The nanobody covers a largely hydrophobic patch on an endonuclease from Flavobacteriaceae, where several beta strands are flanked by helices and short loops. The target sequence may represent just one domain of the protein.

Target: MKKSHVYFMTNKNNTVIYIGVTANLLKRVYEHKTKKYKSAFTSKYNCDKLVYFEEYSDITQAITREKQLKAGNRKKRKV

Starting nanobody: QVQLQESGGGLVQAGGSLTLSCAVSGLTLSNYVMGWFRQAPGKEREFVAAIIWSVGITYYTDSVKGRFTISRDNAKNTVFLQMNSLKPEDTAVYYCAATRLSIVIPLNELSLWSYWGQGTQVTVSS

Structure prediction before any mutation:
Amino acid sequence: MKKSHVYFMTNKNNTVIYIGVTANLLKRVYEHKTKKYKSAFTSKYNCDKLVYFEEYSDITQAITREKQLKAGNRKKRKV
Amino acid sequence: QVQLQESGGGLVQAGGSLTLSCAVSGLTLSNYVMGWFRQAPGKEREFVAAIIWSVGITYYTDSVKGRFTISRDNAKNTVFLQMNSLKPEDTAVYYCAATRLSIVIPLNELSLWSYWGQGTQVTVSS
Repeated sequence: MKKSHVYFMTNKNNTVIYIGVTANLLKRVYEHKTKKYKSAFTSKYNCDKLVYFEEYSDITQAITREKQLKAGNRKKRKV
Repeated sequence: QVQLQESGGGLVQAGGSLTLSCAVSGLTLSNYVMGWFRQAPGKEREFVAAIIWSVGITYYTDSVKGRFTISRDNAKNTVFLQMNSLKPEDTAVYYCAATRLSIVIPLNELSLWSYWGQGTQVTVSS
């Protein structure tokens, strides 16, 4: 089975946190390093160093984890 | 109400060590990044170190790498800055800060940090 990852990148100077989710970590890291993976944020901050990852059995689990890490606080409470 | 309260500052000779603490109340830190900043007289506040609470990943400005260590105690809702091999240029008011984890965080962008402590003075004599 193909694994999925939540991963963290940083820039040369370790002054930026970047979070991503991918079904192919090696390819995605290569795209960061060669600047083929472009967004407004990645272009501005040059995040090309992988510093952390978590492995999951499918992409849905990785997406859920990314949301939990960012701001997945509960919005509703039982009365 | 959110409170960040620093402690542990003081006067120390060059080459010495100090540990700063920042006790946090009113936040659940699991989706936060905690950071330390410092401001020397006449200078802008600058990033020193950060820790991503949930995963424990740490970041340091170049001038403190190998000398400073940021850590956390989840049970105490407290972040620490262990400062070793202190130099006179480390003299500053040190601030604890918190920001919610997001897709991209430029750590030295002060406007992105939502909560700040009152600061604690660190003075390093030569």

Residues are numbered sequentially along each chain, without an antibody numbering scheme. All structures and binding changes here are computed, and none is confirmed by experiment.

At the start, the binder's CDR3 runs alongside a target strand, with Ile103, Ile105 and Leu107 making backbone hydrogen bonds to target Ile19, Ile17 and Thr15, respectively. CDR2 rests on target Phe8, Ile17 and Tyr52, while CDR1 reaches target Ile17 and Ala71. Each variant is built from and compared with the baseline, the best design up to that point.

## Variant 1: position 103

The CDR3 edit p.Ile103Phe is predicted to be harmless but no help. The backbone hydrogen bond to target Ile19 survives, while the side chain exchanges contact with target Lys70 for contact with target Tyr18. This looks like an even trade, and the baseline keeps isoleucine.

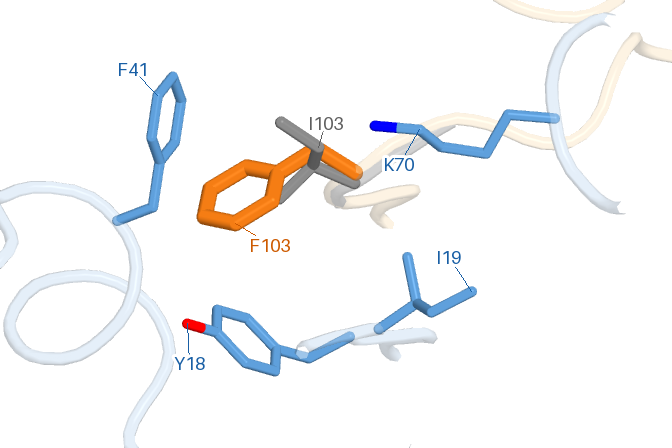
The p.Ile103Phe edit near target Tyr18, Ile19 and Lys70, with the old side chain gray, the new one orange and target residues blue. Here and below, any dashes link polar atoms that lie close in one sampled model; a bond that most other predictions lack is treated as absent in the text.

## Variant 2: positions 30 and 59

Together, p.Ser30Tyr + p.Tyr59Phe are predicted to improve binding. In CDR1, Ser30 has no stable target contact, whereas the longer tyrosine hydrogen-bonds to target Arg65. In CDR2, Phe59 keeps the contact with target Ile17 and adds Thr10 and Val51, nonpolar surfaces that may suit a ring without a hydroxyl. Binder Ile105 stops packing against target Ile17. Either edit could account for the gain, and both enter the baseline.

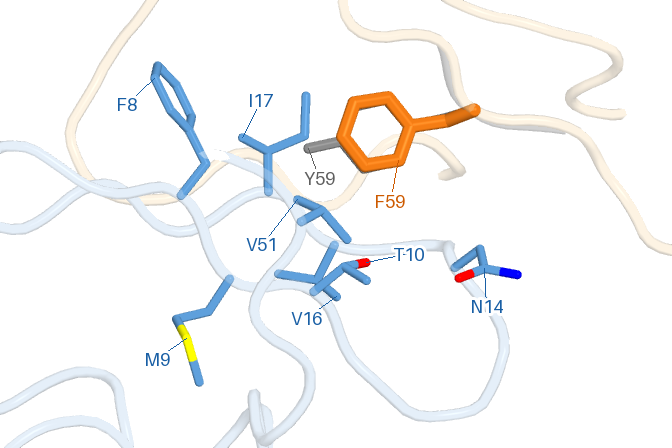
The p.Tyr59Phe edit with target Thr10, Ile17, Val51 and their neighbors.

## Variant 3: positions 57 and 108

The pair p.Ile57Leu + p.Asn108Arg is predicted to be helpful. Leu57 in CDR2 meets the same target rings as isoleucine, Phe8 and Tyr52. In CDR3, Asn108 only grazes target Thr15, but the longer arginine lies against it. Binder Phe59 also picks up target Asn14. A closer fit around this target loop may contribute, though the two effects cannot be separated. Both edits carry forward.

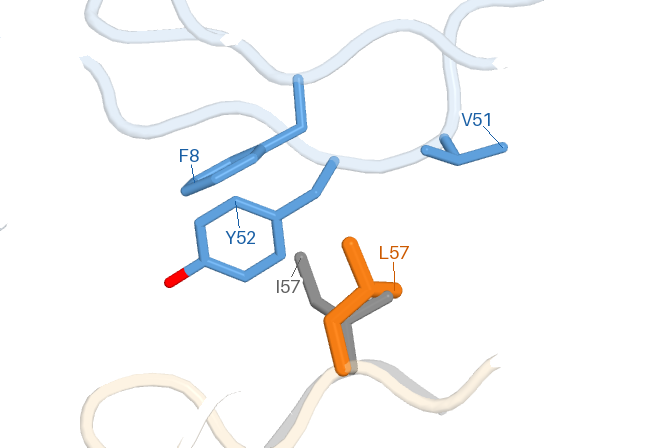
The p.Ile57Leu edit beside target Phe8, Val51 and Tyr52.

## Variant 4: position 54

With p.Ser54Glu in CDR2, predicted binding is about unchanged. Serine just brushes target Leu69; glutamate packs against it and forms a salt bridge with target Arg65. However, binder Asn31 loses the hydrogen bonds it makes in the baseline to the backbone of target Gln68 and Leu69. Gains and losses may cancel, and serine stays.

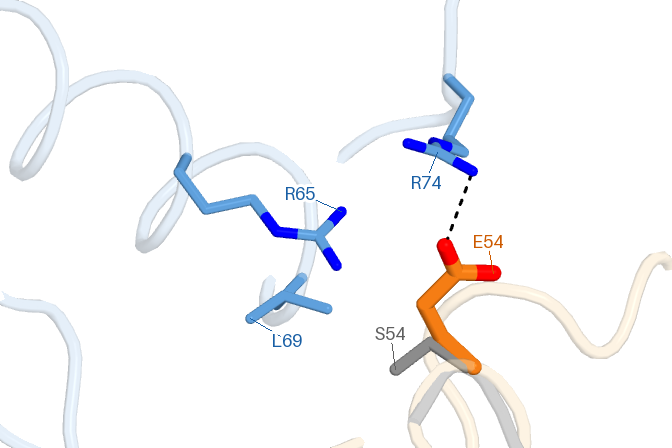
The p.Ser54Glu edit near target Arg65, Leu69 and Arg74.

## Variant 5: position 104

In CDR3, p.Val104Gly is predicted to improve binding. Valine contacts target Tyr18, Phe41 and Tyr45, whereas glycine only skims target Ile17, Tyr18 and Phe41. Meanwhile, binder Pro106 gains contact with target Phe41. Removing the side chain may let the loop settle better against the target, or permit a more favorable backbone shape. Gly104 joins the baseline.

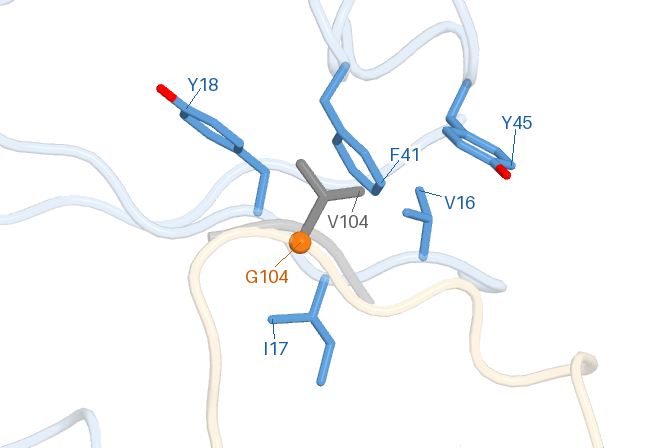
The p.Val104Gly edit facing target Tyr18, Phe41 and Tyr45.

## Variant 6: position 107

A large impairment of binding is predicted for p.Leu107Asn in CDR3. Leucine covers target Thr15, Val16 and Ile17 and bonds to the Thr15 backbone; the polar asparagine retains only a faint touch on Thr15. Binder Val33 and Leu101 lose contacts too, although Val55 gains target Phe8. Leucine probably anchors this end of the loop, and it is retained.

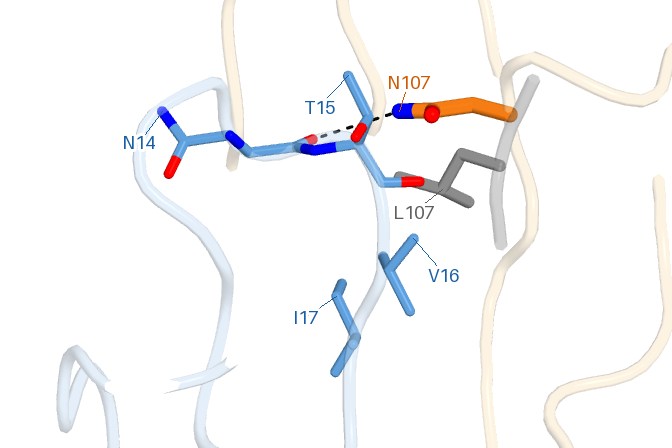
The p.Leu107Asn edit alongside target Asn14, Thr15, Val16 and Ile17.

## Variant 7: position 99

The edit p.Thr99Val is predicted to be harmless, with no real gain. Neither residue makes a lasting target contact from this CDR3 position. Swapping a hydroxyl for a methyl preserves the shape, which may be why so little changes. The baseline keeps threonine.

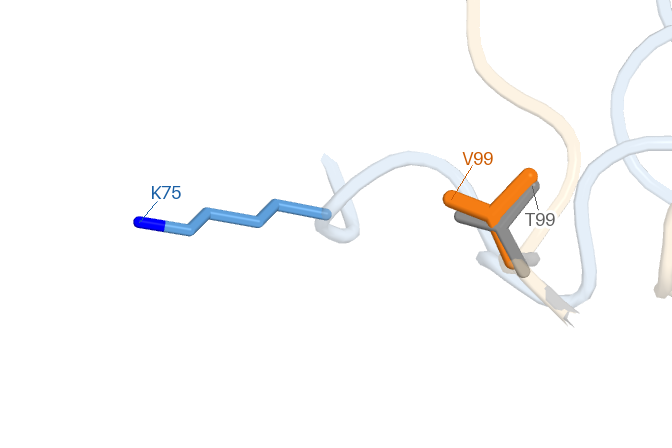
The p.Thr99Val edit shown with target Lys75.

## Variant 8: position 54

Introducing p.Ser54Arg is predicted to be very harmful. Arginine makes fuller contact with target Leu69 than serine does, but brings a positive charge close to target Arg65. Binder Tyr30 loses its hydrogen bond to Arg65, and binder Asn31 its bond to target Gln68. Since glutamate is tolerated here, charge repulsion is a likely cause. The edit is dropped.

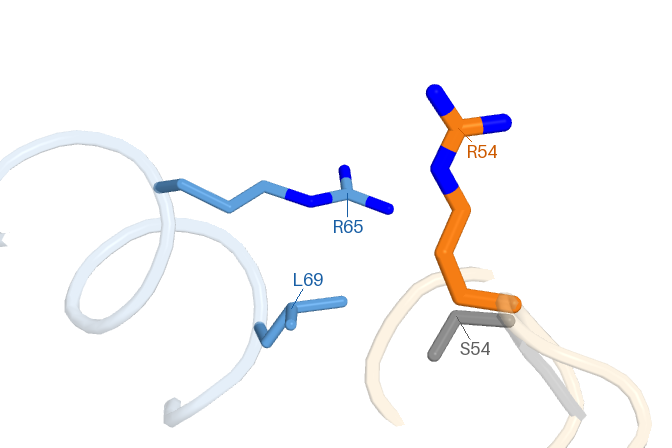
The p.Ser54Arg edit next to target Arg65 and Leu69.

## Variant 9: positions 105 and 114

Combining p.Ile105Asp + p.Ser114Thr in CDR3 is predicted to impair binding severely. In the baseline, Ile105 bonds to the backbone of target Ile17, while Ser114 has no consistent contact. The variant cannot be placed reliably on the target, so its contacts are unknown. A charge beside a hydrophobic strand is the more obvious suspect, but that is inference. Neither edit is kept.

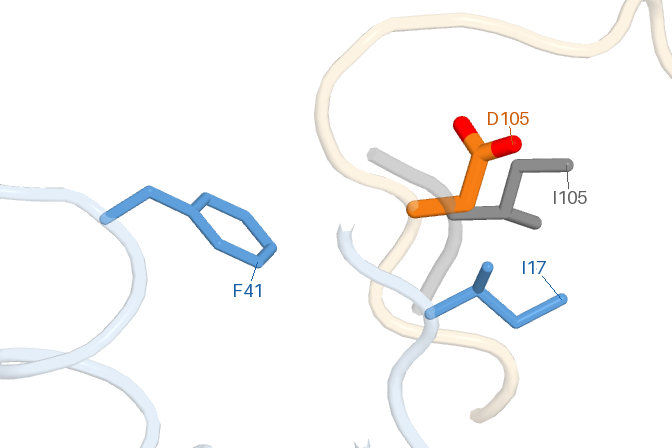
The p.Ile105Asp edit shown with target Ile17 and Phe41.

## Variant 10: position 55

The CDR2 edit p.Val55Ile is predicted to be neutral for binding. Isoleucine keeps valine's contact with target Tyr52 and extends to target Phe8. There seems to be room for the extra carbon but little reward for it, so valine remains.

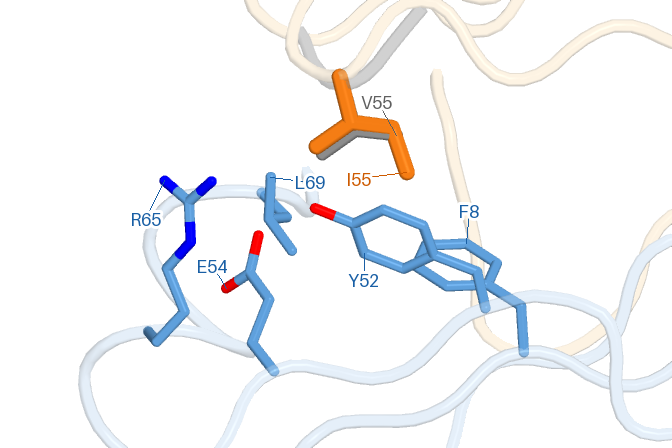
The p.Val55Ile edit near target Phe8, Tyr52 and Leu69.

## Variant 11: positions 104 and 105

For p.Gly104Ser + p.Ile105Thr, the prediction is strongly impaired binding. Ser104 now rests on target Phe41, and Thr105 preserves the backbone bond to target Ile17, but binder Leu101 loses target Lys70. These modest changes hardly explain so large a drop. Losing glycine's freedom or isoleucine's hydrophobicity could each matter, and the baseline stands.

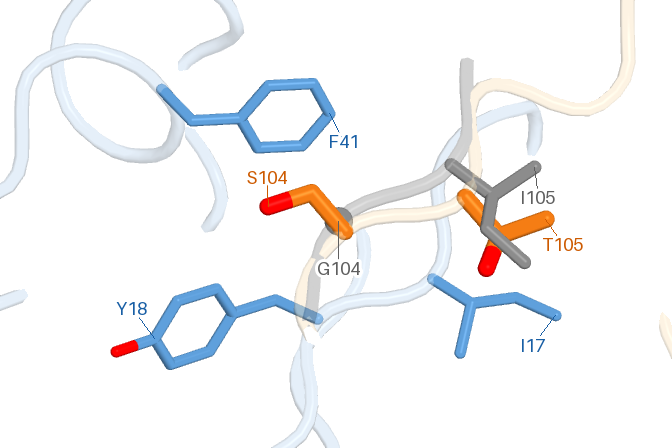
The p.Gly104Ser + p.Ile105Thr edits beside target Ile17, Tyr18 and Phe41.

## Variant 12: positions 99 and 104

The variant p.Thr99Ser + p.Gly104Arg is predicted to be highly harmful. Ser99, like threonine, stays clear of the target, while Arg104 presses against target Phe41. Binder Leu101, Ile103 and Ile105 gain contacts, but the binder's Asn31, Val33 and Leu101 lose target Gln68, Ile17 and Phe8, respectively. The long side chain may shift the binder's seating, though its effect is not isolated. Both edits are discarded.

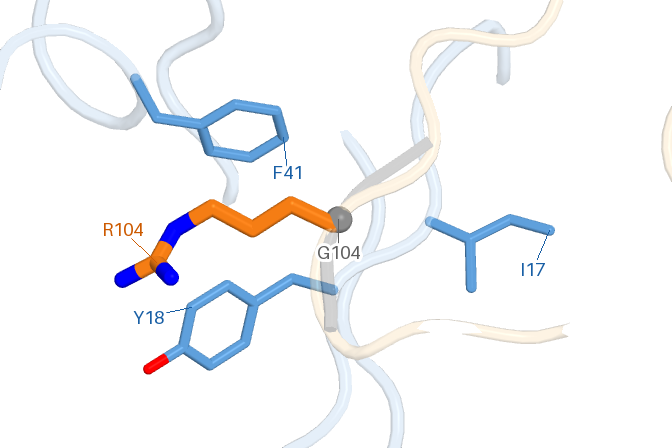
The p.Gly104Arg edit with target Ile17, Tyr18 and Phe41.

## Variant 13: positions 100 and 106

In CDR3, p.Arg100Glu + p.Pro106Tyr is predicted to impair binding. Glu100 keeps arginine's contact with target Ala71 despite the charge reversal. Tyr106 retains proline's contact with target Tyr45 and adds Thr15 and Val16, but gives up Phe41. Losing that contact or proline's rigidity may be costly, and the charge change could also contribute. The baseline is unchanged.

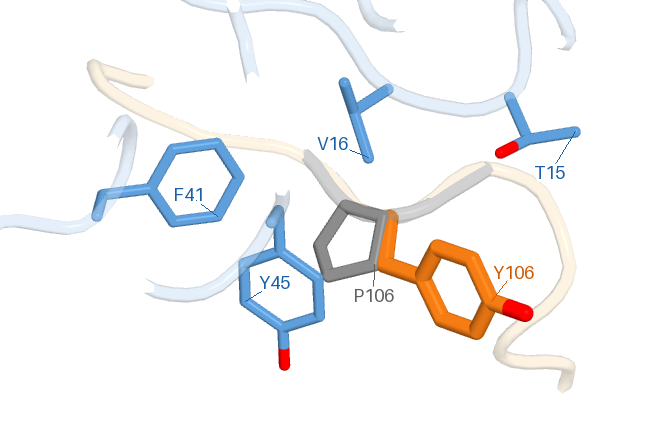
The p.Pro106Tyr edit among target Thr15, Val16, Phe41 and Tyr45.

## Variant 14: position 105

On its own, p.Ile105Phe is predicted to be harmful. The backbone bond to target Ile17 persists, and binder Ile103 gains contact with target Lys70, so the contacts offer no clear explanation. Beta-branched isoleucine favors an extended backbone and may support the strand pairing better. It stays in the baseline.

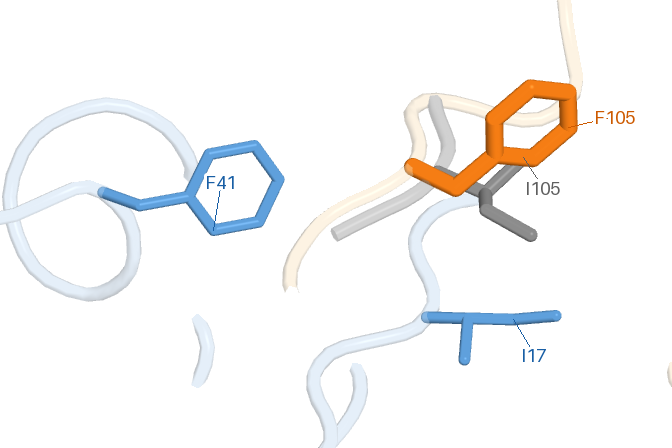
The p.Ile105Phe edit near target Ile17 and Phe41.

## Variant 15: positions 54 and 102

Binding is predicted to be greatly impaired by p.Ser54Tyr + p.Ser102Ile. Tyr54 lies against target Arg65 and Leu69, while Ile102 in CDR3, like serine, only grazes target Ile19 and Lys70. Binder Asn31 loses its bond to target Gln68, but the tolerated Glu54 loses it too. Crowding by either larger residue is possible, and both serines are kept.

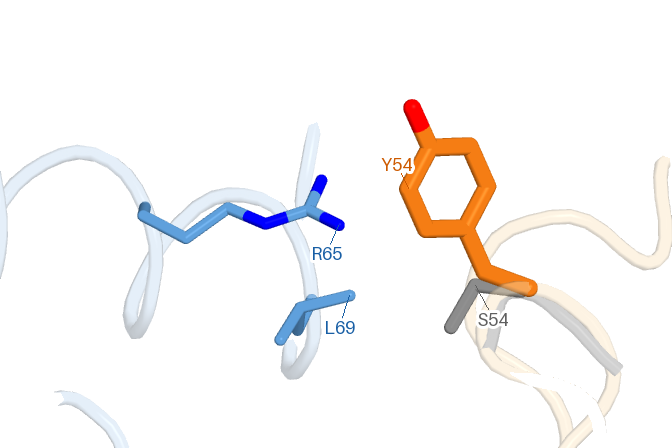
The p.Ser54Tyr edit beside target Arg65 and Leu69.

## Variant 16: positions 101 and 105

The CDR3 pair p.Leu101Val + p.Ile105Tyr is predicted to be severely harmful. In the baseline, Leu101 bridges target Phe8, Leu69 and Lys70, and Ile105 pairs with target Ile17. No dependable binding arrangement emerges for the variant. Valine may be too short to span that gap, and an aromatic residue at 105 is already disfavored in variant 14. Neither edit carries forward.

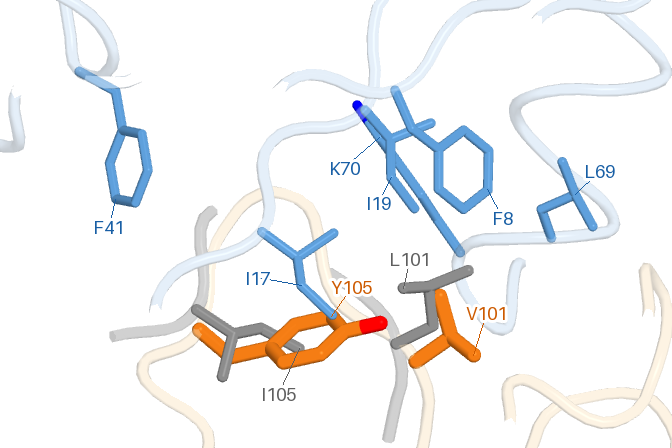
The p.Leu101Val + p.Ile105Tyr edits shown with target Phe8, Ile17, Leu69 and Lys70.

## Variant 17: positions 52 and 107

With p.Ile52Pro + p.Leu107Ile, binding is predicted to be sharply impaired. Ile52 in CDR2 sits on target Phe8 and Ile17, whereas proline hardly reaches Phe8. Ile107 preserves all of leucine's contacts. Binder Ser54 and Val55 gain contacts while Asn31 loses its bond to target Gln68, suggesting that CDR2 shifts. Proline is the likelier cause, though it is not tested alone. The baseline holds.

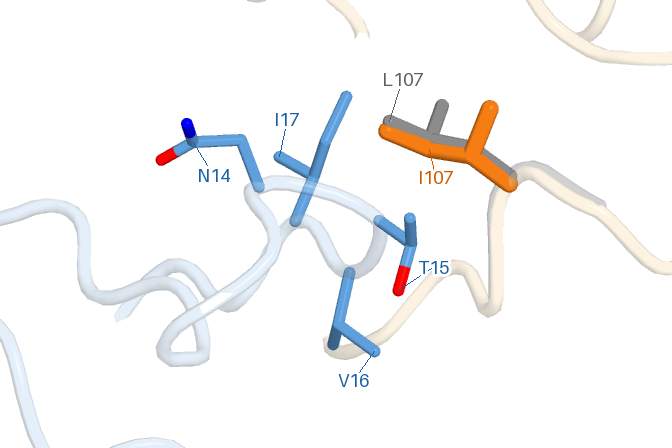
The p.Leu107Ile edit alongside target Thr15, Val16 and Ile17.

## Variant 18: positions 99 and 104

The combination p.Thr99Lys + p.Gly104Glu is predicted to do major harm to binding. Position 99 still has no stable target contact, and Glu104 puts an acidic side chain against target Phe41. Despite some new contacts, binder Val33 loses target Ile17, and binder Leu101 trades target Phe8 and Lys70 for Ile19. The resemblance to variant 12 points toward position 104 without isolating it. Both edits are left out.

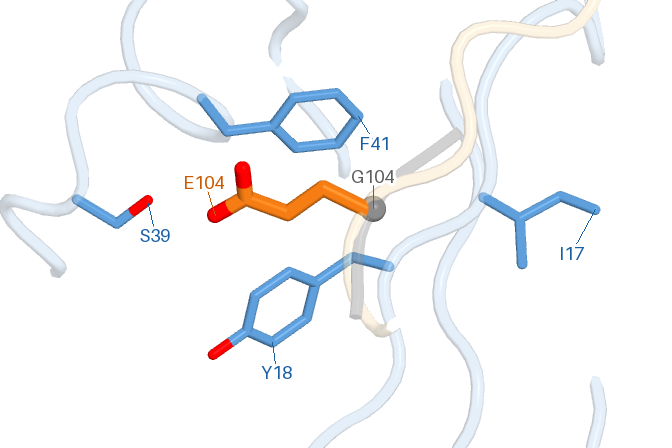
The p.Gly104Glu edit near target Ile17, Tyr18, Ser39 and Phe41.

## Variant 19: position 104

The single edit p.Gly104Trp is predicted to impair binding. Where glycine makes only light contact, tryptophan spreads across target Val16, Tyr18, Phe41, Thr42 and Cys47, but binder Val33 loses target Ile17. The added packing may offset only part of the cost of accommodating a side chain here. Glycine is retained.

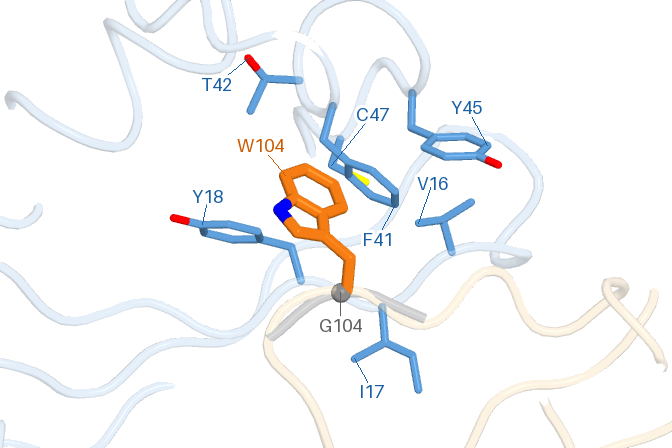
The p.Gly104Trp edit among target Val16, Tyr18, Phe41, Thr42 and Cys47.

## The resulting design

The best design is variant 5, carrying p.Ser30Tyr + p.Ile57Leu + p.Tyr59Phe + p.Val104Gly + p.Asn108Arg. It is predicted to bind far better than the starting nanobody, and its interface is modelled with confidence.

Final nanobody: QVQLQESGGGLVQAGGSLTLSCAVSGLTLYNYVMGWFRQAPGKEREFVAAIIWSVGLTFYTDSVKGRFTISRDNAKNTVFLQMNSLKPEDTAVYYCAATRLSIGIPLRELSLWSYWGQGTQVTVSS

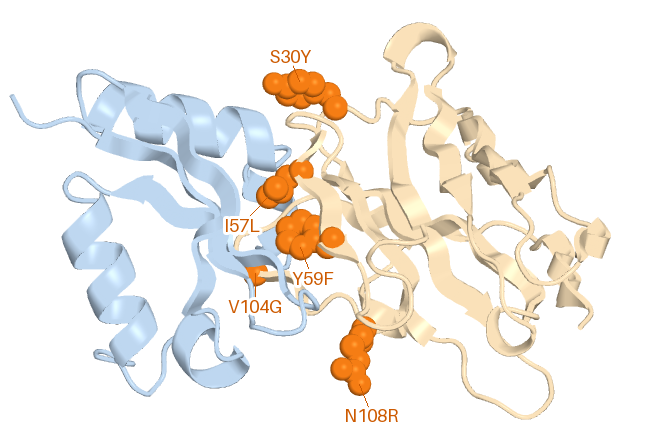
The final complex, with the target pale blue, the binder pale orange and side chains that differ from the start as orange spheres.

The predictions favor a CDR3 that pairs its backbone with target Thr15, Ile17 and Ile19. On the binder, position 103 accepts isoleucine or phenylalanine, 104 does best as glycine, 105 as isoleucine, and 107 prefers leucine to polar asparagine. Binder Leu101 and Pro106 supply flanking hydrophobic contacts, though their replacements appear only in paired edits.

Across target Phe8, Thr10, Ile17 and Tyr52, the favored binder surface is nonpolar: Val33, Ile52, valine or isoleucine at 55, Leu57 and Phe59. At the rim, binder Tyr30 and Asn31 hydrogen-bond to target Arg65 and Gln68, and binder Arg108 rests on target Thr15. The benefits at binder positions 30, 57, 59 and 108 are seen only in pairs.

The predictions argue against a positive charge at binder position 54, polar or aromatic replacements for binder Ile105, and filling the space at binder position 104. They favor preserving the strand pairing and the hydrophobic contacts around it over simply adding contact area.